Student: The target is an antitoxin Xre/MbcA/ParS-like toxin-binding domain-containing protein from Pseudoalteromonas.

Target sequence: MSQEQDAWEKFLSLCQKGFISCTFSDELTEVCGGDANVASVVYYHNKDNALKWMRSKVPALKDKTPAFCARSDMPLLKTVLMSFPC

Starting antibody Fv, with the heavy (HC) and light (LC) chains each numbered sequentially: VH: EVQLVESGGGLIQPGGSLRLSCVVSGFTVSESPISWIRQAPGKGLEWVSVILLLDITLYADSVKGRFTISRDSSQNTLYLQMNSLRAEDTAVYYCARRFFLSTAWGQGTLVTVSS VL: DIQMTQSPSPLSASVGDRVTITCQASQDVNDHLNWYQQKPGKAPKLLIHDATSLQAGVPSRFSGSGSGTDFTFTISSLQPEDIATYYCQQSTLDGSTFGGGTKVEIK

Computed backbone of the complex, before any changes:
Amino acid sequence: MSQEQDAWEKFLSLCQKGFISCTFSDELTEVCGGDANVASVVYYHNKDNALKWMRSKVPALKDKTPAFCARSDMPLLKTVLMSFPC
Amino acid sequence: EVQLVESGGGLIQPGGSLRLSCVVSGFTVSESPISWIRQAPGKGLEWVSVILLLDITLYADSVKGRFTISRDSSQNTLYLQMNSLRAEDTAVYYCARRFFLSTAWGQGTLVTVSS
Amino acid sequence: DIQMTQSPSPLSASVGDRVTITCQASQDVNDHLNWYQQKPGKAPKLLIHDATSLQAGVPSRFSGSGSGTDFTFTISSLQPEDIATYYCQQSTLDGSTFGGGTKVEIK
């Protein structure tokens, strides 16, 4: 297992722990295409602004919305979420 | 051990072009985001650009249209192509990697833009 | 670009003093704010990530607080080795911005 994969799994575990406190977790998961792991990472980065961020155009997503990418280009959305922050 | 080494700095006239290189070791240049950050002599830090996974690039407003970040995985090297240079681009240029809780910075290369 | 306004700059204090540096973002950056320490001739060192979380090996006299737009960095008891310039940095999916820096000097 690479150092990067270990770091990703540790990061994801942190996000999942924080996601327990999200009061809109079902709605966010649905907007993330049913992927609770992606939803937990979106929540980590955006907190209470997570649903708004999912509807906003994002330059790193080629000015598409994260909600659109969750339906049509999940690999791009995941890649951007994993690149963060630098 | 993770290392980043910048090179390619020097003296250039306004309007000129220069390409900086950042050779990385201890990780593959395509596997994480890598940034260029600059610091004018006696001044603060200024973020310049980042290349993300899948070669997605972002730039500070002050360099958009003039600078291009890229990488070459076969040489494990990050590049910054700087065009239309101005006096305010004079700075030490760092490449830096932050990957979750890990950080690494190069020692920098000086670019001086002067007549 | 998000503007980061950092104050005071510069700052003079005595050994043992509590030092407080503030940073204000032009828009909400949640907790995605980092604090760096830079000594002359050296690359910056990350001290605090995500507003409040200390990097491994960073002394407990350093702390951070805040979220949204208003952030505070505190050195509870200034030591001689803490002479440096401190920077806040926001880092979001739209890019990054550093504050102007605070040079901390001993009186």
């Amino acid at each position: 297992m690479s150092q990067e994969q270990d770091a990703w799994e540790k990061f994801l575990s942190l996000c999942q722990k924080g996601f327990i406190s999200c009061t809109f977790s079902d709605e966010l998961t649905e907007v993330c295409g049913g992927d609770a792991n992606v939803a937990s990472v979106v929540y980590y980065h955006n907190k209470d602004n997570a649903l708004k961020w999912m509807r906003s155009k994002v330059p790193a997503l080629k000015d598409k919305t994260p909600a659109f990418c969750a339906r049509s280009d999940m690999p791009l959305l995941k890649t951007v979420l994993m690149s963060f922050p630098c | 051990e993770v290392q980043l080494v910048e090179s390619g700095g020097g003296l250039i006239q306004p309007g000129g072009s220069l390409r900086l290189s950042c050779v990385v070791s201890g990780f593959t240049v395509s596997e994480s985001p890598i940034s260029w950050i600059r610091q004018a002599p006696g001044k603060g830090l200024e973020w310049v650009s980042v290349i993300l996974l899948l070669d997605i690039t972002l730039y500070a407003d002050s360099v958009k249209g003039r600078f291009t970040i890229s990488r070459d995985s076969s040489q494990n090297t990050l590049y910054l192509q700087m065009n239309s240079l101005r006096a305010e681009d004079t700075a030490v240029y760092y490449c830096a990697r932050r990957f979750f809780l890990s950080t690494a910075w190069g020692q920098g290369t000086l670019v001086t833009v002067s007549s | 670009d998000i503007q980061m306004t950092q104050s005071p700059s510069p700052l003079s204090a005595s050994v043992g003093d509590r030092v407080t540096i503030t940073c204000q973002a032009s828009q909400d950056v949640n907790d995605h704010l980092n604090w760096y320490q830079q000594k002359p001739g050296k690359a910056p060192k990350l001290l605090i990530h995500d507003a409040t979380s200390l990097q491994a090996g960073v002394p407990s006299r350093f702390s951070g607080s805040g979220s949204g737009t208003d952030f505070t960095f505190t050195i509870s008891s200034l030591q001689p080795e803490d002479i440096a310039t401190y920077y806040c940095q926001q880092s979001t999916l739209d890019g990054s911005t550093f504050g102007g820096g605070t040079k901390v000097e001993i009186k």

Tutor: All structures and effects of sequence changes here are inferred from computational predictions, not measured.

Student: What does HC Phe100→His do?

Tutor: Predicted binding is essentially unchanged. In CDR-H3, Phe100 packs against the target's Trp8 and Phe11. Histidine keeps Phe11 and loses Trp8, but meets the target's Pro85 and forms a backbone-to-backbone hydrogen bond with it. The gains and losses may cancel, and the starting design stays.

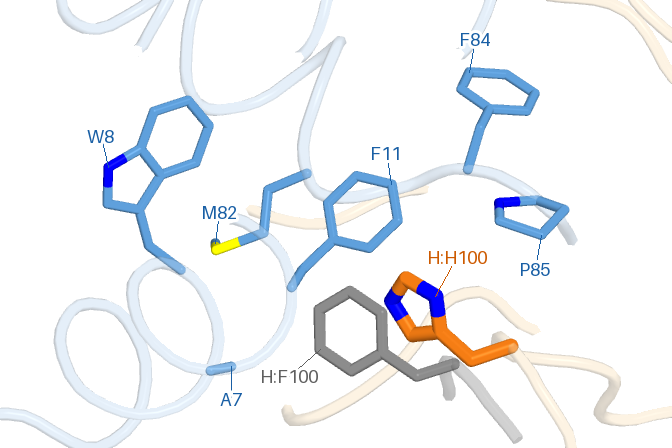
HC Phe100→His near the target's Trp8, Phe11 and Pro85, with the old side chain gray, the new one orange and target residues blue. Each close-up shows one of several predicted models, with close polar atoms joined by dashes; the description keeps to bonds found in a majority of the models.

Student: What about HC Glu31→Ser?

Tutor: It outperforms the starting design in silico. Glu31, in CDR-H1, lies against the target's Glu4, placing negative charges close together. Serine is neutral and hydrogen-bonds to Glu4 instead, so the gain probably comes from replacing repulsion with attraction. This becomes the best design so far.

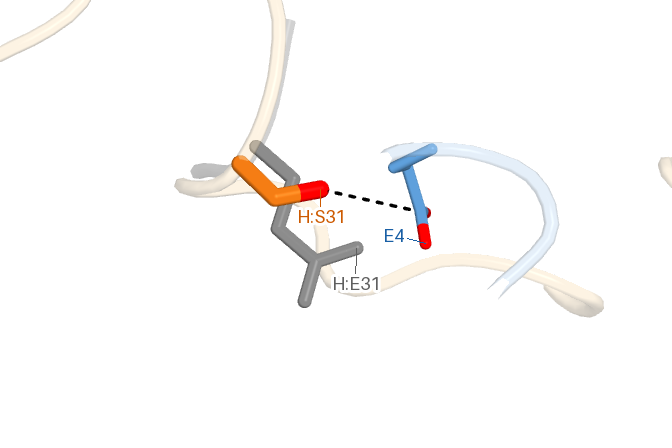
HC Glu31→Ser beside the target's Glu4.

Student: And HC Gly26→Leu, in the same loop?

Tutor: The change is computed to be neutral. Neither glycine nor leucine makes a steady contact with the target, so the added hydrophobic surface appears to have nothing to bury itself against. Gly26 stays.

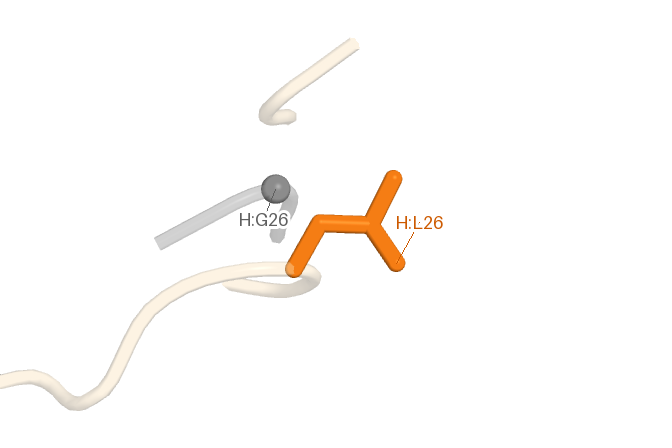
HC Gly26→Leu, with no target residue close enough to be drawn.

Student: How does HC Leu54→Arg/Arg98→Ser compare?

Tutor: Predicted binding stays about the same. In CDR-H2, Leu54 rests on the target's Thr79, and the longer arginine reaches its Leu76 as well, without forming a salt bridge. In CDR-H3, serine touches the target's Cys86 as Arg98 did. The pair is tolerated, though opposing effects could be hidden within it, and neither change is kept.

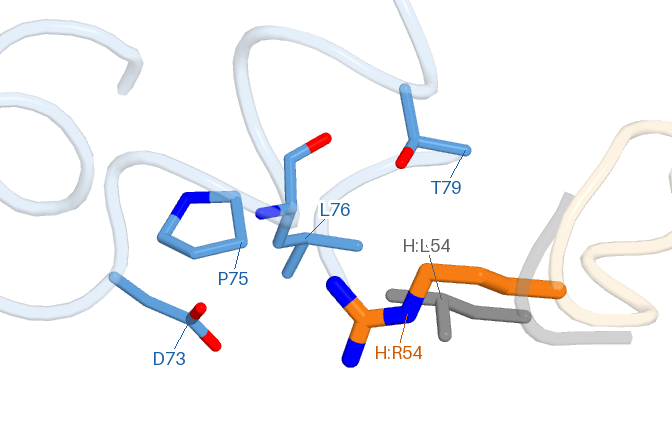
HC Leu54→Arg near the target's Asp73, Pro75, Leu76 and Thr79.

Student: What happens with LC His32→Tyr?

Tutor: It underperforms badly in silico. His32, in CDR-L1, packs against the target's Tyr44 and His45 and hydrogen-bonds to their backbone. With tyrosine, the complex has no reliable predicted arrangement, so I can't describe new contacts. The larger ring may not fit so close to the target's main chain. It is dropped.

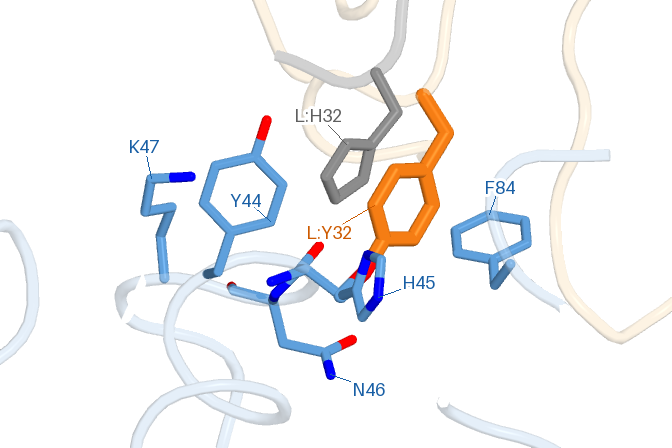
LC His32→Tyr near the target's Tyr44, His45, Asn46, Lys47 and Phe84.

Student: And LC His32→Asn?

Tutor: Predicted binding is improved, making this the best design so far. Asparagine keeps the hydrogen bond to the backbone of the target's His45, while giving up the bond to Tyr44 and the packing on both residues. Elsewhere, HC Ser31 now packs on the target's Glu4 and LC Asp31 on its Lys47, while LC Leu93 loses touch with His45.

Student: Why would that help?

Tutor: The contacts alone don't settle it. Taken with the tyrosine result, it suggests a tight spot where a compact polar side chain can make its hydrogen bond without crowding the neighbors.

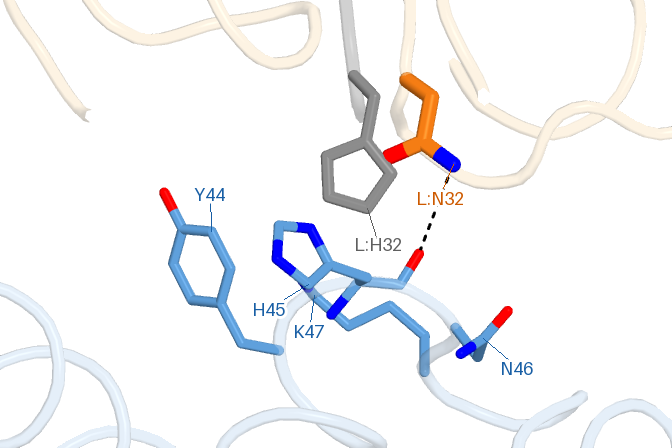
LC His32→Asn beside the target's Tyr44, His45, Asn46 and Lys47.

Student: What does LC Asp31→Phe do next door?

Tutor: That change is computed to be unfavorable. Asp31 both packs against the target's Lys47 and forms a salt bridge with it. Phenylalanine preserves the packing but has no charge to offer the lysine, which plausibly explains the drop. The design keeps Asp31.

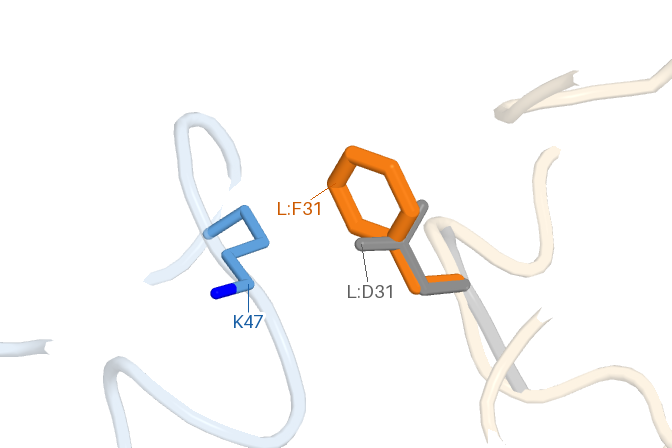
LC Asp31→Phe beside the target's Lys47.

Student: How about HC Leu53→Gly/Phe99→Tyr?

Tutor: Predicted binding is about level with the best design so far. Leu53 packs on the target's Thr79 and Met82 and makes a backbone hydrogen bond to Ser83, whereas glycine only grazes that helix. Tyr99 retains phenylalanine's packing on the target's Glu4 and Ala7 and adds a hydrogen bond to the Glu4 backbone.

Other contacts shift too: HC Ile56 reaches the target's Leu76, HC Leu58 meets its Pro59 and Ala60, and LC Asp31 stops packing on Lys47. These effects may offset one another, but they can't be separated. Neither change is carried forward.

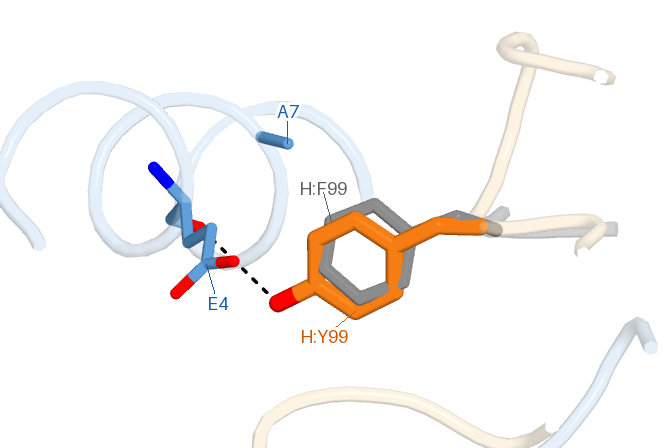
HC Phe99→Tyr beside the target's Glu4 and Ala7.

Student: And HC Leu54→Met on its own?

Tutor: It is computed to make no real difference, so leucine stays. Methionine lies on the target's Thr79 just as leucine does, and a salt bridge appears elsewhere, between HC Arg97 and the target's Glu4. Since arginine was also tolerated as part of a pair, position 54 seems undemanding among these longer side chains.

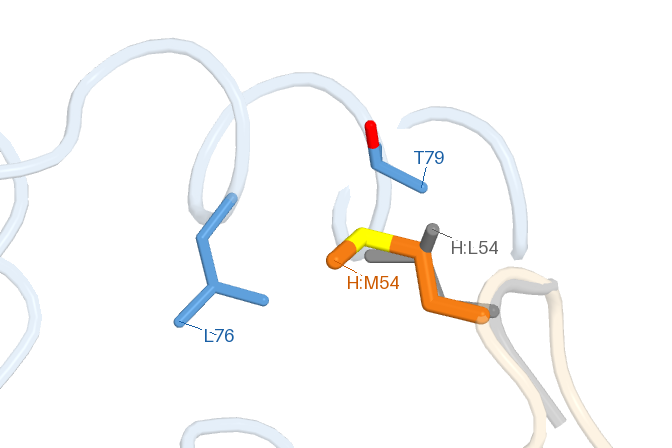
HC Leu54→Met near the target's Leu76 and Thr79.

Student: What is the effect of HC Pro33→Ile?

Tutor: Predicted binding is reduced. Proline and isoleucine both pack against the target's Ser83 and Cys86, so the contacts don't explain the loss. Proline's ring restricts the backbone and might hold CDR-H1 in a suitable shape, but that is only an inference. Pro33 is retained.

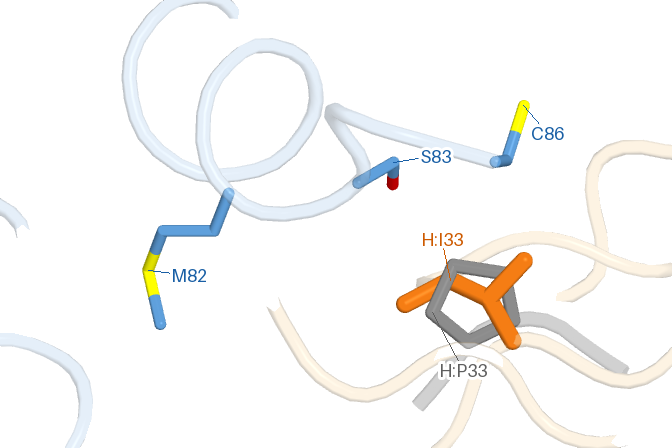
HC Pro33→Ile near the target's Met82, Ser83 and Cys86.

Student: What about LC Leu93→Phe?

Tutor: This outperforms the best design so far in silico and takes its place. In CDR-L3, leucine touches the target's Val80 and Phe84. Phenylalanine keeps those and also reaches His45, Trp53 and Leu81, so the broad ring probably fills this largely hydrophobic pocket more completely. HC Leu52 also gains packing on the target's Phe84, and HC Leu58 on its Pro59 and Ala60, while LC Asp31 loses its packing on Lys47.

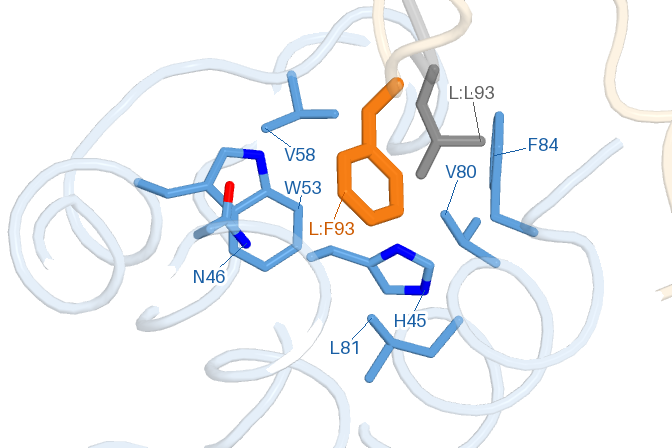
LC Leu93→Phe among the target's His45, Trp53, Val80, Leu81 and Phe84.

Student: How does HC Phe100→His fare in this newer design?

Tutor: Again, predicted binding is unchanged. Here Phe100 packs on the target's Ala7, Trp8, Phe11 and Pro85. Histidine keeps Phe11 and Pro85 and hydrogen-bonds to the backbone of Met82 and Pro85, while HC Phe99 picks up the target's Ser83. Polar contacts seem to compensate for lost packing without surpassing it, so Phe100 remains.

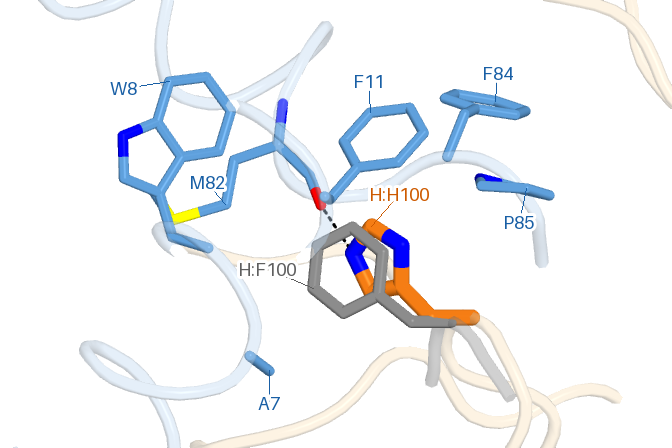
HC Phe100→His among the target's Ala7, Trp8, Phe11, Met82, Phe84 and Pro85.

Student: And LC Thr92→Ser?

Tutor: That is computed to be neutral and isn't kept. Both side chains only brush the target's Phe84, so threonine's extra methyl group apparently contributes little, despite being next to LC Phe93 in the loop.

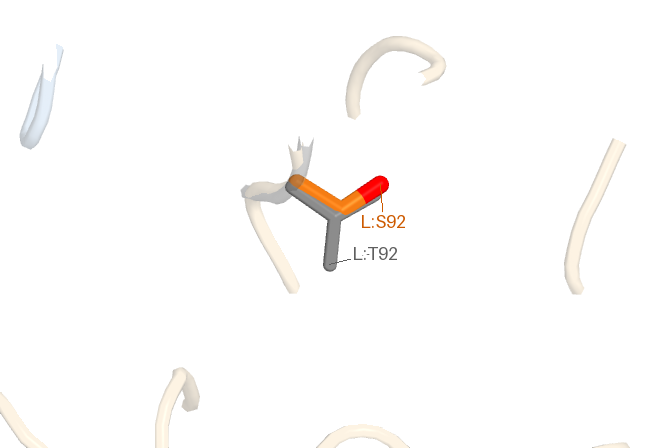
LC Thr92→Ser, with no target residue near enough to be shown.

Student: What happens with HC Pro33→Lys/LC Asp28→Ile?

Tutor: Predicted binding is sharply reduced, and both changes are discarded. Lys33 packs on the target's Ser83 and hydrogen-bonds to its backbone, but loses proline's contact with Cys86. Ile28 can't reproduce aspartate's hydrogen bond to the target's Asn49 and hardly reaches it. HC Leu53 also loses its Met82 packing and its backbone bond to Ser83, and HC Arg98 comes away from the target's Pro85.

Student: Which change is responsible?

Tutor: This design can't say. The earlier isoleucine result makes the loss of proline a suspect, but the missing bond to Asn49 could matter too.

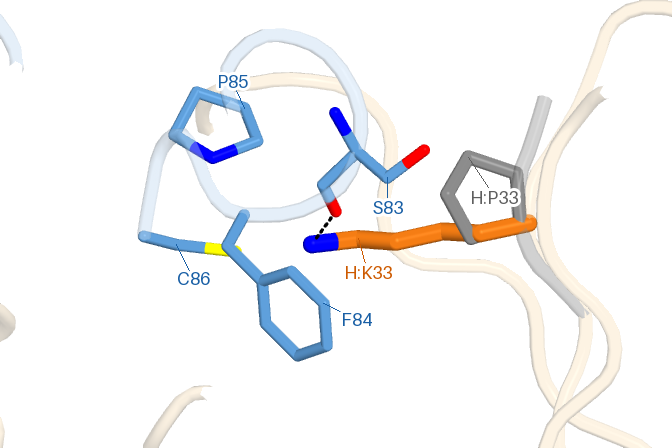
HC Pro33→Lys near the target's Ser83, Phe84, Pro85 and Cys86.

Student: What does LC Asn30→Asp do?

Tutor: It is computed to be strongly unfavorable, so Asn30 stays. Both residues pack on the target's Asn46 and hydrogen-bond to Asn49, but only asparagine bonds to the backbone of His45. Its amide can donate a hydrogen bond to a backbone carbonyl, which a charged aspartate cannot. Losing that donor, and putting a negative charge in its place, is the likely cost.

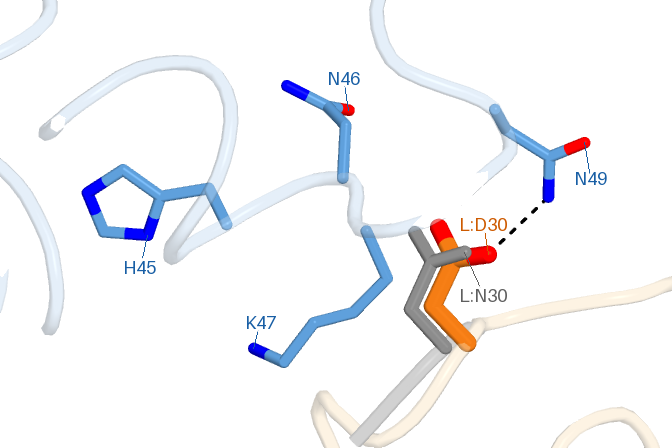
LC Asn30→Asp beside the target's His45, Asn46, Lys47 and Asn49.

Student: How about HC Leu101→Phe/LC Asp31→Glu?

Tutor: Predicted binding is improved, and the pair goes into the best design so far. Leu101, in CDR-H3, has no stable contact with the target, whereas phenylalanine reaches its Phe11 and Leu14. Glu31 keeps the negative charge and packs on the target's Lys47, though without aspartate's salt bridge. The new hydrophobic contact is an appealing explanation, but neither change appears alone, so the credit belongs to the pair.

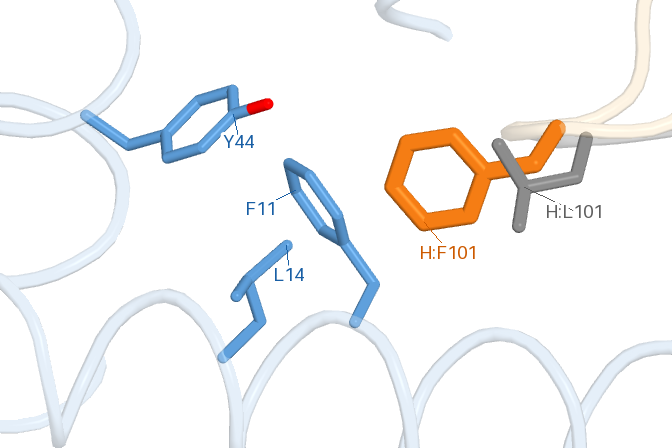
HC Leu101→Phe near the target's Phe11, Leu14 and Tyr44.

Student: And HC Phe101→Trp?

Tutor: It neither outperforms nor underperforms in silico. Tryptophan stays on the target's Phe11 but loses Leu14. Elsewhere, HC Leu53 gains packing on the target's Ser83, and HC Arg97 forms a salt bridge with its Glu4. The larger ring brings no evident advantage, so phenylalanine is kept.

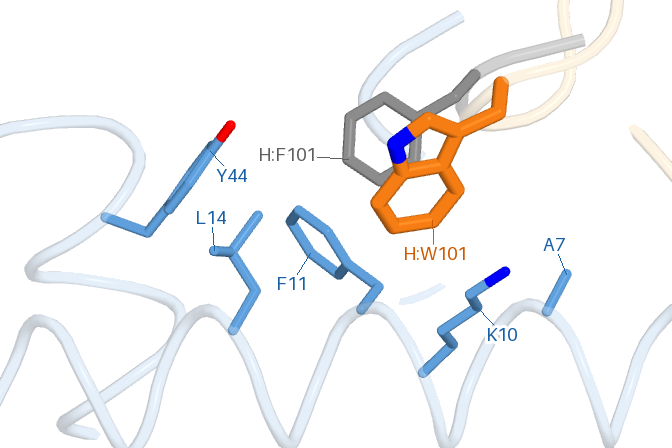
HC Phe101→Trp near the target's Ala7, Lys10, Phe11, Leu14 and Tyr44.

Student: Which design is best overall?

Tutor: The one carrying HC Glu31→Ser/Leu101→Phe and LC Asp31→Glu/His32→Asn/Leu93→Phe. It far outperforms the starting design in silico, and its interface is predicted with confidence.

Final sequences: VH: EVQLVESGGGLIQPGGSLRLSCVVSGFTVSSSPISWIRQAPGKGLEWVSVILLLDITLYADSVKGRFTISRDSSQNTLYLQMNSLRAEDTAVYYCARRFFFSTAWGQGTLVTVSS VL: DIQMTQSPSPLSASVGDRVTITCQASQDVNENLNWYQQKPGKAPKLLIHDATSLQAGVPSRFSGSGSGTDFTFTISSLQPEDIATYYCQQSTFDGSTFGGGTKVEIK

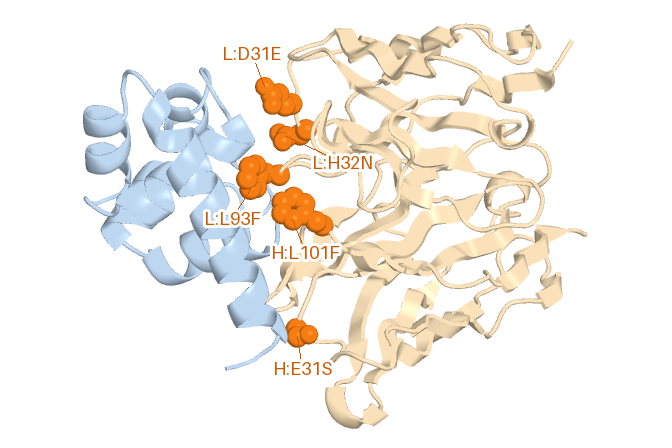
The final complex, with the target pale blue, the binder pale orange and side chains that differ from the start as orange spheres.

Student: So what does this target want from a binder?

Tutor: The predictions favor aromatic rings on its hydrophobic patches. LC Phe93 fills the pocket around the target's Trp53, Val80, Leu81 and Phe84. HC Phe99, Phe100 and Phe101 cover the helix from Glu4 to Leu14, where histidine at 100 or tryptophan at 101 does about as well.

Along the target's stretch from Tyr44 to Asn49, they favor precise polar contacts: a hydrogen-bond donor at LC 30, a compact asparagine at LC 32, and an acidic residue at LC 31 facing Lys47. On the heavy chain, they favor a small neutral hydrogen-bond partner at 31, opposite the target's Glu4, and proline at 33, against its Ser83 and Cys86.

The predictions argue against negative charge at HC 31 or LC 30, phenylalanine at LC 31, tyrosine at LC 32, and replacing HC Pro33. The changes tried at HC 26, HC 54 and LC 92 offer no computed gain.